# Side-chain edits in a nanobody against an acidic, helical surface

A surface rich in carboxylates poses a chemical problem: these groups are well hydrated, and a binder that covers them must make up for the water it displaces. The site considered here, on the MmcQ/YjbR family DNA-binding protein from an Acidimicrobiia bacterium, is largely helical and mixes aspartates and glutamates with histidines, arginines and nonpolar side chains. The binder is a 124-residue nanobody (VHH). All structures and binding effects described here are computed predictions, not measurements.

Target sequence: MTIESRRQRLIELAESLPEVTVEPGGDDNDHLGLSVRDRRFGWYLEDHHDDGVIALTCKAPPGVNTELADADPDRFFIPSYTGPRGWIGVRLDLNEVDWDHIDHLLEDAYRLTAPKSLVTQMEDNRPLP

Starting binder sequence: QVQLVESGGGLVQAGGSLRLSCAASERPSPLLIMGWFRQAPGKEREFVAAISWTGGIIDYADSVKGRFTISRDNNKNTISLQMNSLKPEDTAVYYCAALYYFFGRVLESRVVHWGQGTQVTVSS

Predicted starting complex, target first:
């Protein structure tokens, strides 16, 4: 999978959630901000300065960020700025990416951020036909 | 593919104890939490208890809190459920499960591996 196809896959998963917006951000517009109702719940990161590291950072339920980072430190990390608030980082540049797990992480981040009515719509499977 | 095998079920008098074990045929992904569901005759399968890979996250159904204790031994690829102060209402087939953890809940729809089940019967 190429870098561009991984970006597109992440965008597709995020945009499948009700009213999610995906907008360029960061210093060089090399990040994508994931928001619902003007509340940020994740970032897609492409680090073009060093090794081309690709990652998702997003909100996680209490204790999940430290659990995952301890369980699989090659794949998961604690983001420097958002980690104290419970965010998790996951590498998307590894040979194999578990996209079902990424989808579940995005769903949890959305559930922690979106209004209850939108969460209910998401949980009914297809709230946005 | 990971296969889950339960053991330790049986017949016990109310107030008694049982310990269930679940062995995985190979080391499950650390991304999966493991736990127990149960199904009584004529009822829907319900969540009982779950534990994360490191043991840093442990969750119980309200009906079993204080009576049941889940534990995990990653070296043996096993989880266990210590069931104390058993009640006739605890009578069910108990299923081991591996699943992705979600916001404050353990959802059956997120289970990726099920065991075959072990019968627990609590007589009055």
């Amino acid at each position: 999978m190429t870098i561009e196809s991984r970006r597109q896959r992440l965008i597709e998963l995020a945009e499948s959630l009700p009213e999610v917006t995906v907008e360029p951000g960061g210093d060089d517009n090399d990040h994508l901000g994931l928001s619902v109702r003007d509340r940020r719940f994740g970032w897609y990161l492409e680090d073009h300065h060093d090794d081309g590291v690709i990652a998702l950072t997003c909100k996680a339920p209490p204790g999940v960020n430290t659990e995952l980072a301890d369980a699989d430190p090659d794949r998961f990390f604690i983001p420097s700025y958002t980690g104290p608030r419970g965010w998790i980082g996951v590498r998307l540049d590894l040979n194999e990416v578990d996209w079902d797990h990424i989808d579940h992480l995005l769903e949890d981040a959305y559930r922690l951020t979106a209004p209850k009515s939108l969460v209910t719509q998401m949980e009914d499977n297809r709230p946005l036909p | 593919q990971v296969q889950l095998v339960e053991s330790g079920g049986g017949l016990v008098q109310a107030g008694g104890s049982l310990r269930l074990s679940c062995a995985a045929s190979e080391r499950p992904s650390p991304l999966l939490i493991m736990g127990w569901f149960r199904q009584a005759p004529g009822k829907e399968r319900e969540f009982v208890a779950a534990i994360s890979w490191t043991g840093g996250i442990i969750d119980y159904a309200d009906s079993v809190k204080g009576r049941f204790t889940i534990s995990r031994d990653n070296n043996k690829n096993t989880i266990s459920l210590q069931m104390n102060s058993l009640k006739p209402e605890d009578t069910a087939v108990y299923y081991c499960a591996a699943l992705y953890y979600f916001f404050g809940r353990v959802l059956e729809s997120r289970v990726v591996h099920w065991g075959q089940g072990t019968q627990v019967t609590v007589s009055s």

Numbering is sequential along each chain and follows no antibody scheme. In the starting model, the binder's CDR1 loop lies against target A71, F76 and H101, CDR2 gathers around target E67, and CDR3 reaches target V64 and the stretch from D98 to L112. Each step edits the reference, meaning the best binder design so far, and is judged against it.

## Step 1. T54N, F102Y, R105Y, R110Y

The edit set T54N, F102Y, R105Y and R110Y is predicted to underperform the reference by a wide margin. In the reference, binder T54 hydrogen-bonds to target E67, F102 rests against target H104 and D108, and R110 forms a salt bridge with target E107; binder R105 has no regular partner. The variant cannot be placed reliably, so its contacts are unknown and no single edit can be blamed.

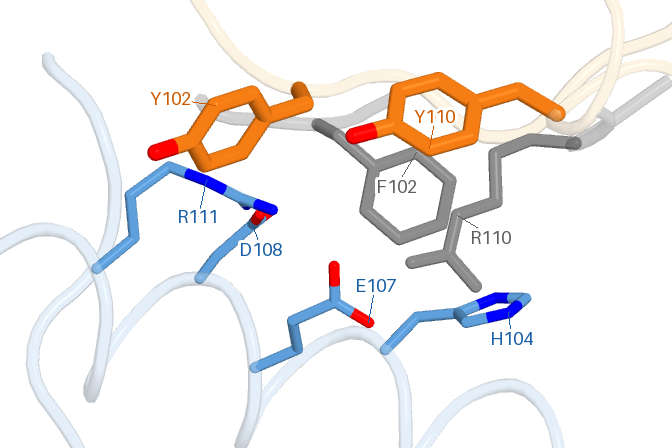
F102Y and R110Y, overlaid on the reference pose, with old side chains in gray, new ones in orange and target H104, E107, D108 and R111 in blue. The close-ups each come from a single predicted structure, whose polar contacts are dashed; some don't hold up in repeat predictions, and the text doesn't count them.

## Step 2. R110N

If R110N is made alone, predicted binding falls steeply. The arginine lies along target H104 and pairs with target E107, whereas asparagine is neutral and much shorter. No dependable geometry emerges for the variant, but the result suggests that arginine's reach, charge or both matter, despite the nearby positive charge of target R111.

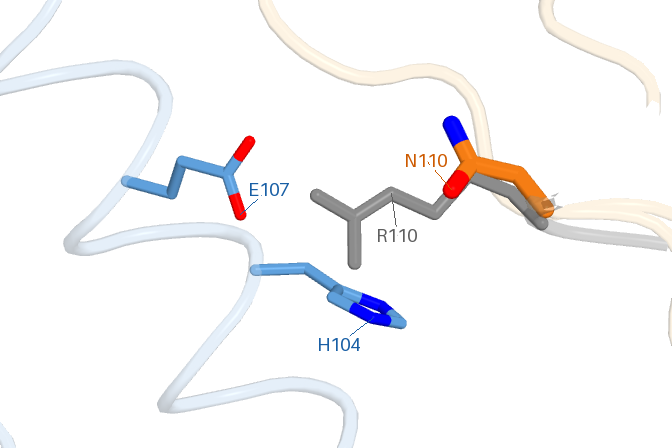
R110N, overlaid on the reference pose, beside target H104 and E107.

## Step 3. P30R, I57T, Y100W, F102V

In the P30R, I57T, Y100W and F102V variant, modelled binding is weaker than in the reference. Beforehand, binder P30 touches target A71, I57 covers target V64 and E67, F102 meets target H104 and D108, and Y100 hydrogen-bonds to target D98 while resting on H101 and H104. Tryptophan lacks the tyrosine hydroxyl, and threonine and valine offer less nonpolar surface than the residues they replace. Either loss could contribute, although the variant's placement is too uncertain to tell.

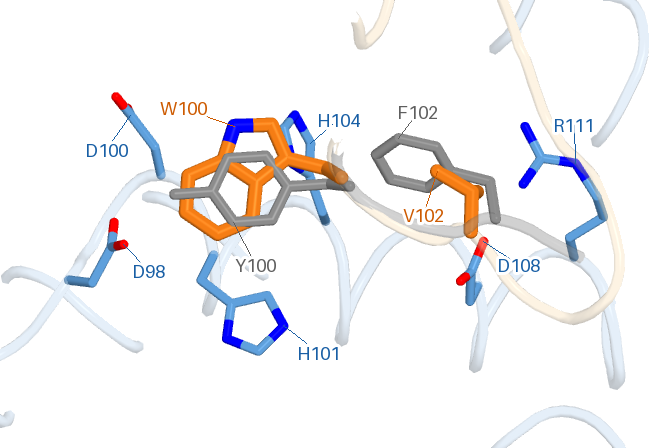
Y100W and F102V, overlaid on the reference pose, near target D98, H101, H104 and D108.

## Step 4. P30N, T54L, Y101W, R110P

Under P30N, T54L, Y101W and R110P, interaction with the target is expected to be strongly disfavoured. The model settles on no clear arrangement. Leucine cannot reproduce the side-chain hydrogen bond from binder T54 to target E67, and proline cannot pair with target E107. Given step 2, losing binder R110 may be explanation enough, which leaves open the effects of replacing P30, at target A71, and Y101, at target V64.

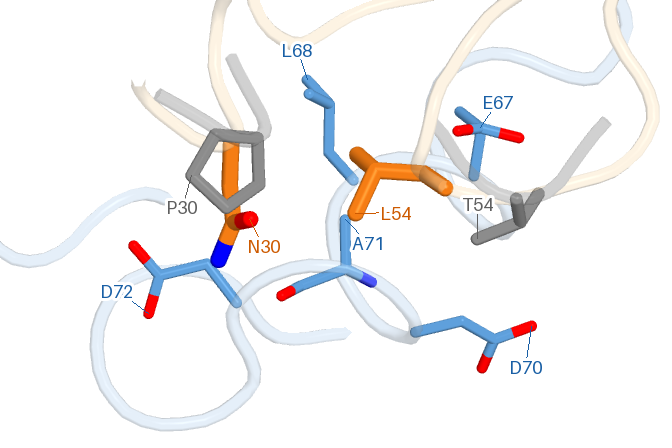
T54L and P30N, overlaid on the reference pose, near target E67, D70, A71 and D72.

## Step 5. L31S

The single edit L31S is predicted to outperform the reference by a wide margin. Leucine contacts target F76 and H101, while serine retains only F76. Elsewhere, binder P30 gains contact with target D72 and Y100 settles against target D98 and D100, although T54 draws away from target D70 and A71. A plausible inference is that the small, polar side chain lets CDR1 and CDR3 seat more comfortably. L31S is carried forward.

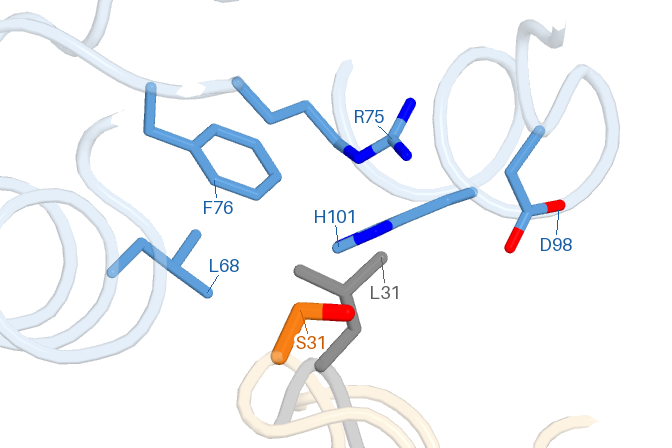
L31S among target L68, R75, F76, D98 and H101.

## Step 6. P30R, S31N, S52Q, F102L

If P30R, S31N, S52Q and F102L are made together, computed binding drops sharply. The edits alter binder P30 at target A71 and D72, S31 at target F76, and S52, which hydrogen-bonds to target E67; binder F102 only grazes target D108. The new residues at 30, 31 and 52 are all larger, so crowding is possible, but there is no trustworthy model of the complex to confirm it.

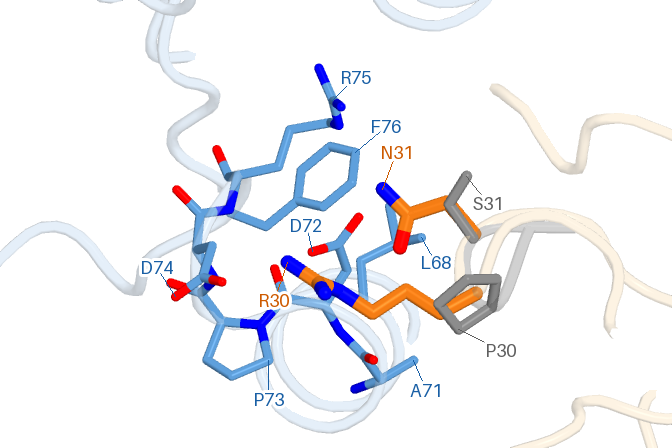
S31N and P30R, overlaid on the reference pose, near target A71, D72, R75 and F76.

## Step 7. S31Y, W53H, I57Q, E108L

In the S31Y, W53H, I57Q and E108L variant, the predicted association is weaker than in the reference. Binder Y31 reaches target R75, F76 and H101 and hydrogen-bonds to target D98. Binder H53 preserves the backbone hydrogen bond to target E67, and L108 leans on target P129. However, binder Q57 gives up target V64, Y101 leaves target L68, and F103 loses its backbone hydrogen bond to target R111. The added contacts apparently do not repay these losses.

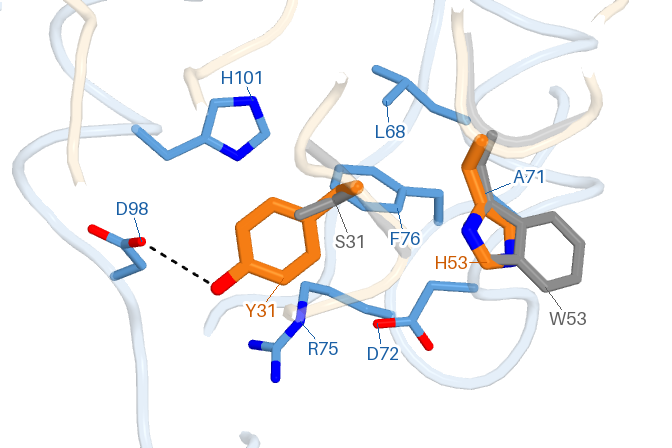
S31Y and W53H with target A71, R75, F76, D98 and H101.

## Step 8. I57L, Y100S, F103L, R105S

Under I57L, Y100S, F103L and R105S, the interaction is predicted to be heavily disfavoured. Binder L57 still covers target V64 and E67, but CDR3 loses much of its hold. Binder S100 hydrogen-bonds to target H104 in place of the tyrosine's broad contact with target D98, D100, H101 and H104. Binder L103 merely skims target P61, where phenylalanine engages P61, D108, R111 and L112, and binder S105 forfeits a salt bridge to target E123. These CDR3 changes together are the likely cause.

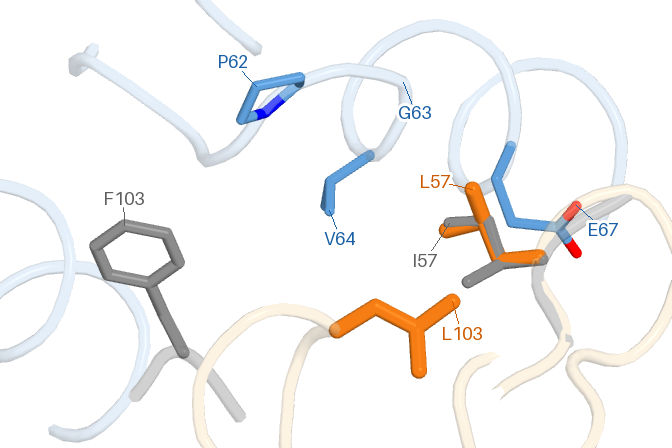
F103L and I57L, with the reference binder overlaid on the new pose, near target P62, G63, V64 and E67.

## Step 9. S52N

The single edit S52N is computed to stand far below the reference. Serine sits directly against target E67 and hydrogen-bonds to it. Asparagine can also donate a hydrogen bond, yet the variant finds no well-defined position on the target. Polarity alone therefore seems insufficient, and the compact hydroxyl is probably what fits.

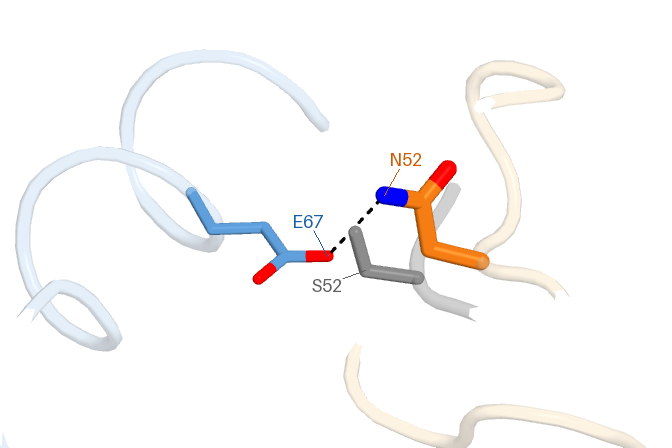
S52N beside target E67.

## Step 10. F103Y

If F103Y is made, predicted binding stays about level. Tyrosine occupies the same patch of target P61, D108, R111 and L112, keeps the backbone hydrogen bond to R111 and adds another to D108. Binder R105 meanwhile loses its packing against target E123. The hydroxyl appears tolerated without net benefit, and the reference retains F103.

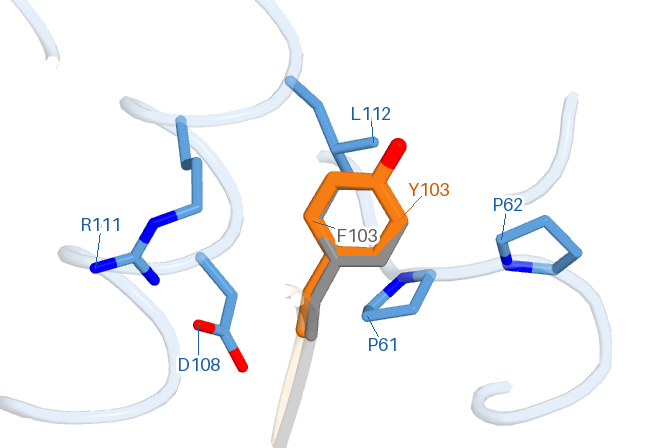
F103Y with target P61, P62, D108, R111 and L112.

## Step 11. G56R, Y101P, F102G, F103L

In the G56R, Y101P, F102G and F103L variant, modelled binding is stronger than in the reference. Where glycine scarcely reaches target E67, binder R56 forms a salt bridge with target D70 and hydrogen-bonds to the backbone of target T66. Binder P101 keeps the nonpolar contacts with target V64 and L68 but drops E67, and G102 removes a ring that makes little contact.

Binder L103 now covers target P61, D108, R111 and L112, though without the backbone hydrogen bond. The contrast with step 8 suggests that this leucine's fit depends on the surrounding loop. The gain cannot be assigned to one edit, and all four are carried forward.

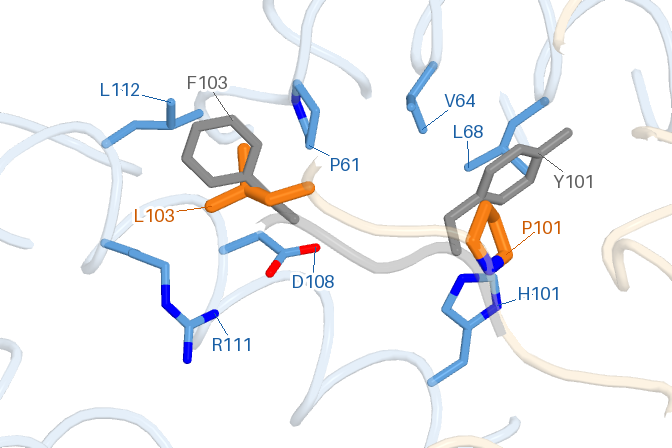
F103L and Y101P with target P61, V64, L68, D108, R111 and L112.

## Step 12. P28I, I33F, I57L, L99F

Under P28I, I33F, I57L and L99F, interaction with the target is expected to be favoured. Binder F33 reaches target E67, where isoleucine makes no lasting contact, and L57 maintains the contacts with target V64 and E67. Binder positions 28 and 99 have no consistent target partner before or after, so contacts cannot explain any part they play. Closer enclosure of target E67 may help, but F33 is not tested alone. All four edits join the reference.

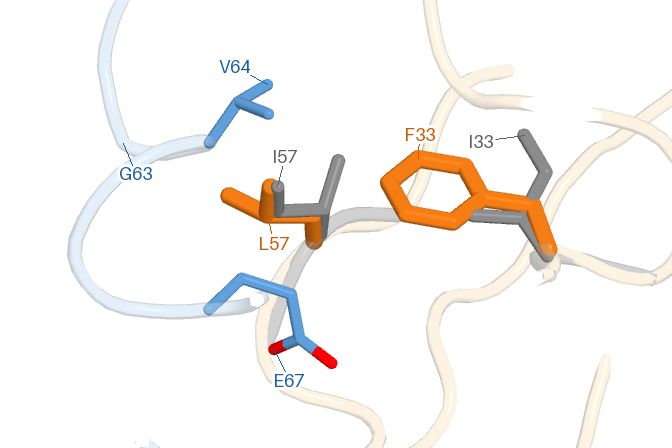
I57L and I33F near target G63, V64 and E67.

## Step 13. R56K, Y100R, G102S, L103M

The edit set R56K, Y100R, G102S and L103M is predicted to fall far short of the reference. Binder R56 by now pairs with target E67 and D70, of which lysine keeps only D70. Binder R100 trades the hydrogen bond to target D98 for a salt bridge, and S102 remains marginal. Binder M103 retains only target P61, while P30 loses target D72 and P101 loses target L68. The new charge pairing seems unable to offset the poorer packing.

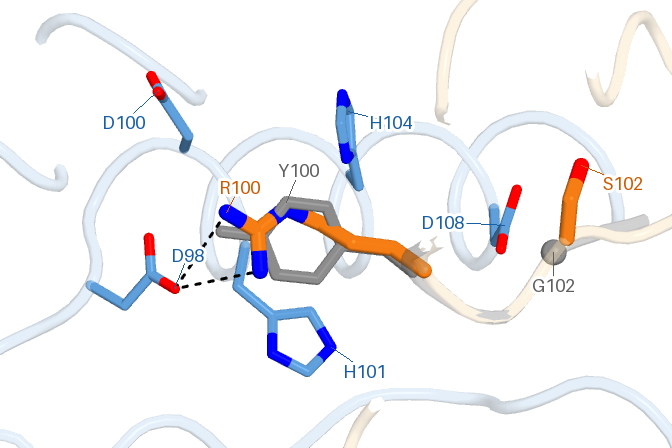
Y100R and G102S with target D98, D100, H101, H104 and D108.

## Step 14. S52R, L57N, P101V, G102S

If S52R, L57N, P101V and G102S are made, predicted binding declines greatly. The variant's contacts cannot be resolved. In the reference, binder S52 hydrogen-bonds to target E67, and both L57 and P101 touch target V64. Arginine complements glutamate in charge, but step 9 suggests that position 52 has little room for it. The other edits may add to the loss.

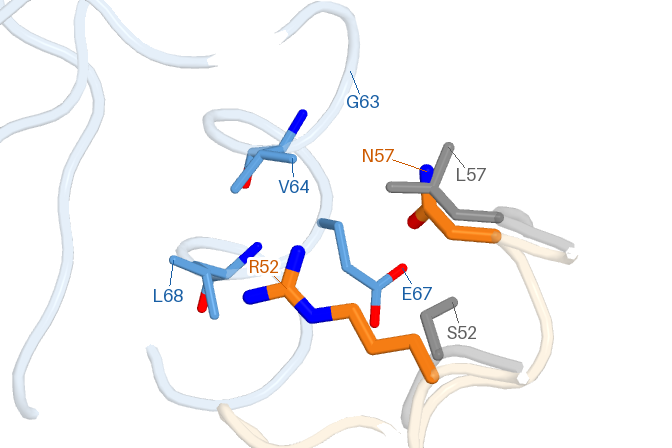
S52R and L57N, overlaid on the reference pose, near target G63, V64, E67 and L68.

## Step 15. R56F

In the R56F variant, computed binding is about as strong as in the reference. The salt bridges to target E67 and D70 disappear, phenylalanine only brushes target G63 and E67, and binder T54 gains contact with target D70. The bridges thus appear to contribute little overall, perhaps because water competes for the charges, which cautions against crediting G56R for step 11. Binder R56 stays.

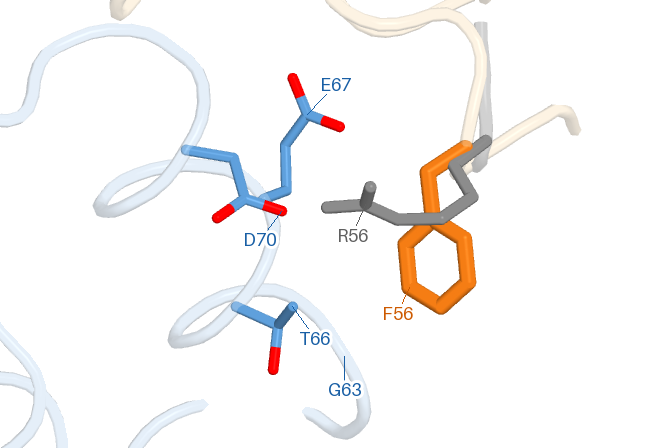
R56F near target G63, T66, E67 and D70.

## Step 16. R56K

Under R56K, the predicted interaction is essentially unaffected. Lysine keeps the salt bridge to target D70 and loses that to E67. This again marks position 56 as tolerant and points to the CDR3 edits as the likelier source of the loss in step 13. The reference is unchanged.

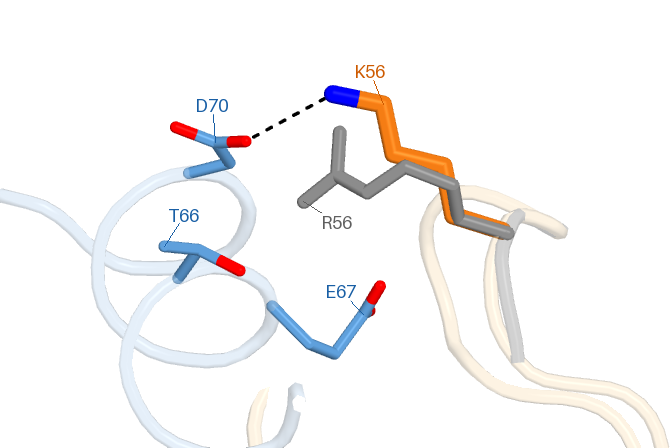
R56K near target T66, E67 and D70.

## Step 17. T54Y, Y100K, V106M, E108F

The edit set T54Y, Y100K, V106M and E108F is predicted to underperform the reference severely. Binder K100 forms salt bridges with target D98 and D100, M106 reaches target R126, and F108 rests on target P129. Against this, binder Y54 keeps the backbone hydrogen bond to target E67 but loses the side-chain one. Binder P30, S31 and P101 also lose target D72, F76 and V64, respectively. As in step 13, added ion pairs seem a poor exchange for the existing fit, and the edits are discarded.

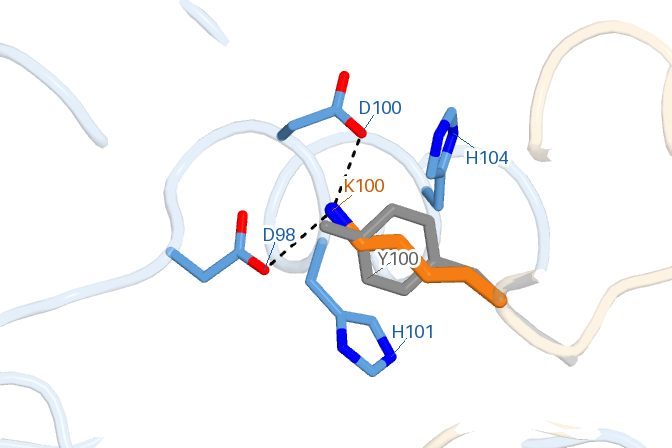
Y100K with target D98, D100, H101 and H104.

## The resulting design and what the predictions favour

The best design overall is the one from step 12, which is predicted to bind far better than the start and has a confidently modelled interface. It carries P28I, L31S, I33F, G56R, I57L, L99F, Y101P, F102G and F103L.

Final binder sequence: QVQLVESGGGLVQAGGSLRLSCAASERISPSLFMGWFRQAPGKEREFVAAISWTGRLIDYADSVKGRFTISRDNNKNTISLQMNSLKPEDTAVYYCAAFYPGLGRVLESRVVHWGQGTQVTVSS

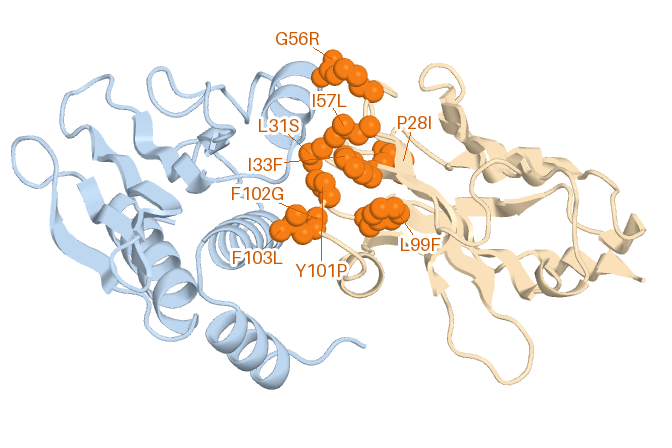
The final complex, with the target in pale blue, the binder in pale orange and side chains that differ from the start as orange spheres.

The predictions favour a binder that surrounds target E67 with compact hydrogen-bonding groups: the hydroxyls of S52 and T54 and the backbone at 53 and 54, flanked by nonpolar F33 and L57. They also favour a small residue at binder position 31, beside target F76, and arginine at 110, across target H104, E107 and D108. Positions 31, 52 and 110 have the firmest support, because single edits there have large predicted effects.

Tyrosine appears preferred at binder position 100, where it combines a hydrogen bond to target D98 with contact on target H101 and H104, although its replacements all come with other edits. Nonpolar surface suits binder position 101, against target V64 and L68, and position 103, against target P61 and L112, where an aromatic ring or leucine can serve depending on the loop. Binder position 56 accepts arginine, lysine or phenylalanine.

The predictions argue against enlarging binder S52 or removing R110 and, less certainly, against replacing P30 or T54, adding bulk at 31 or making 57 polar. They give no support to adding positive charge merely because the site is acidic, especially at the expense of close packing and existing hydrogen bonds.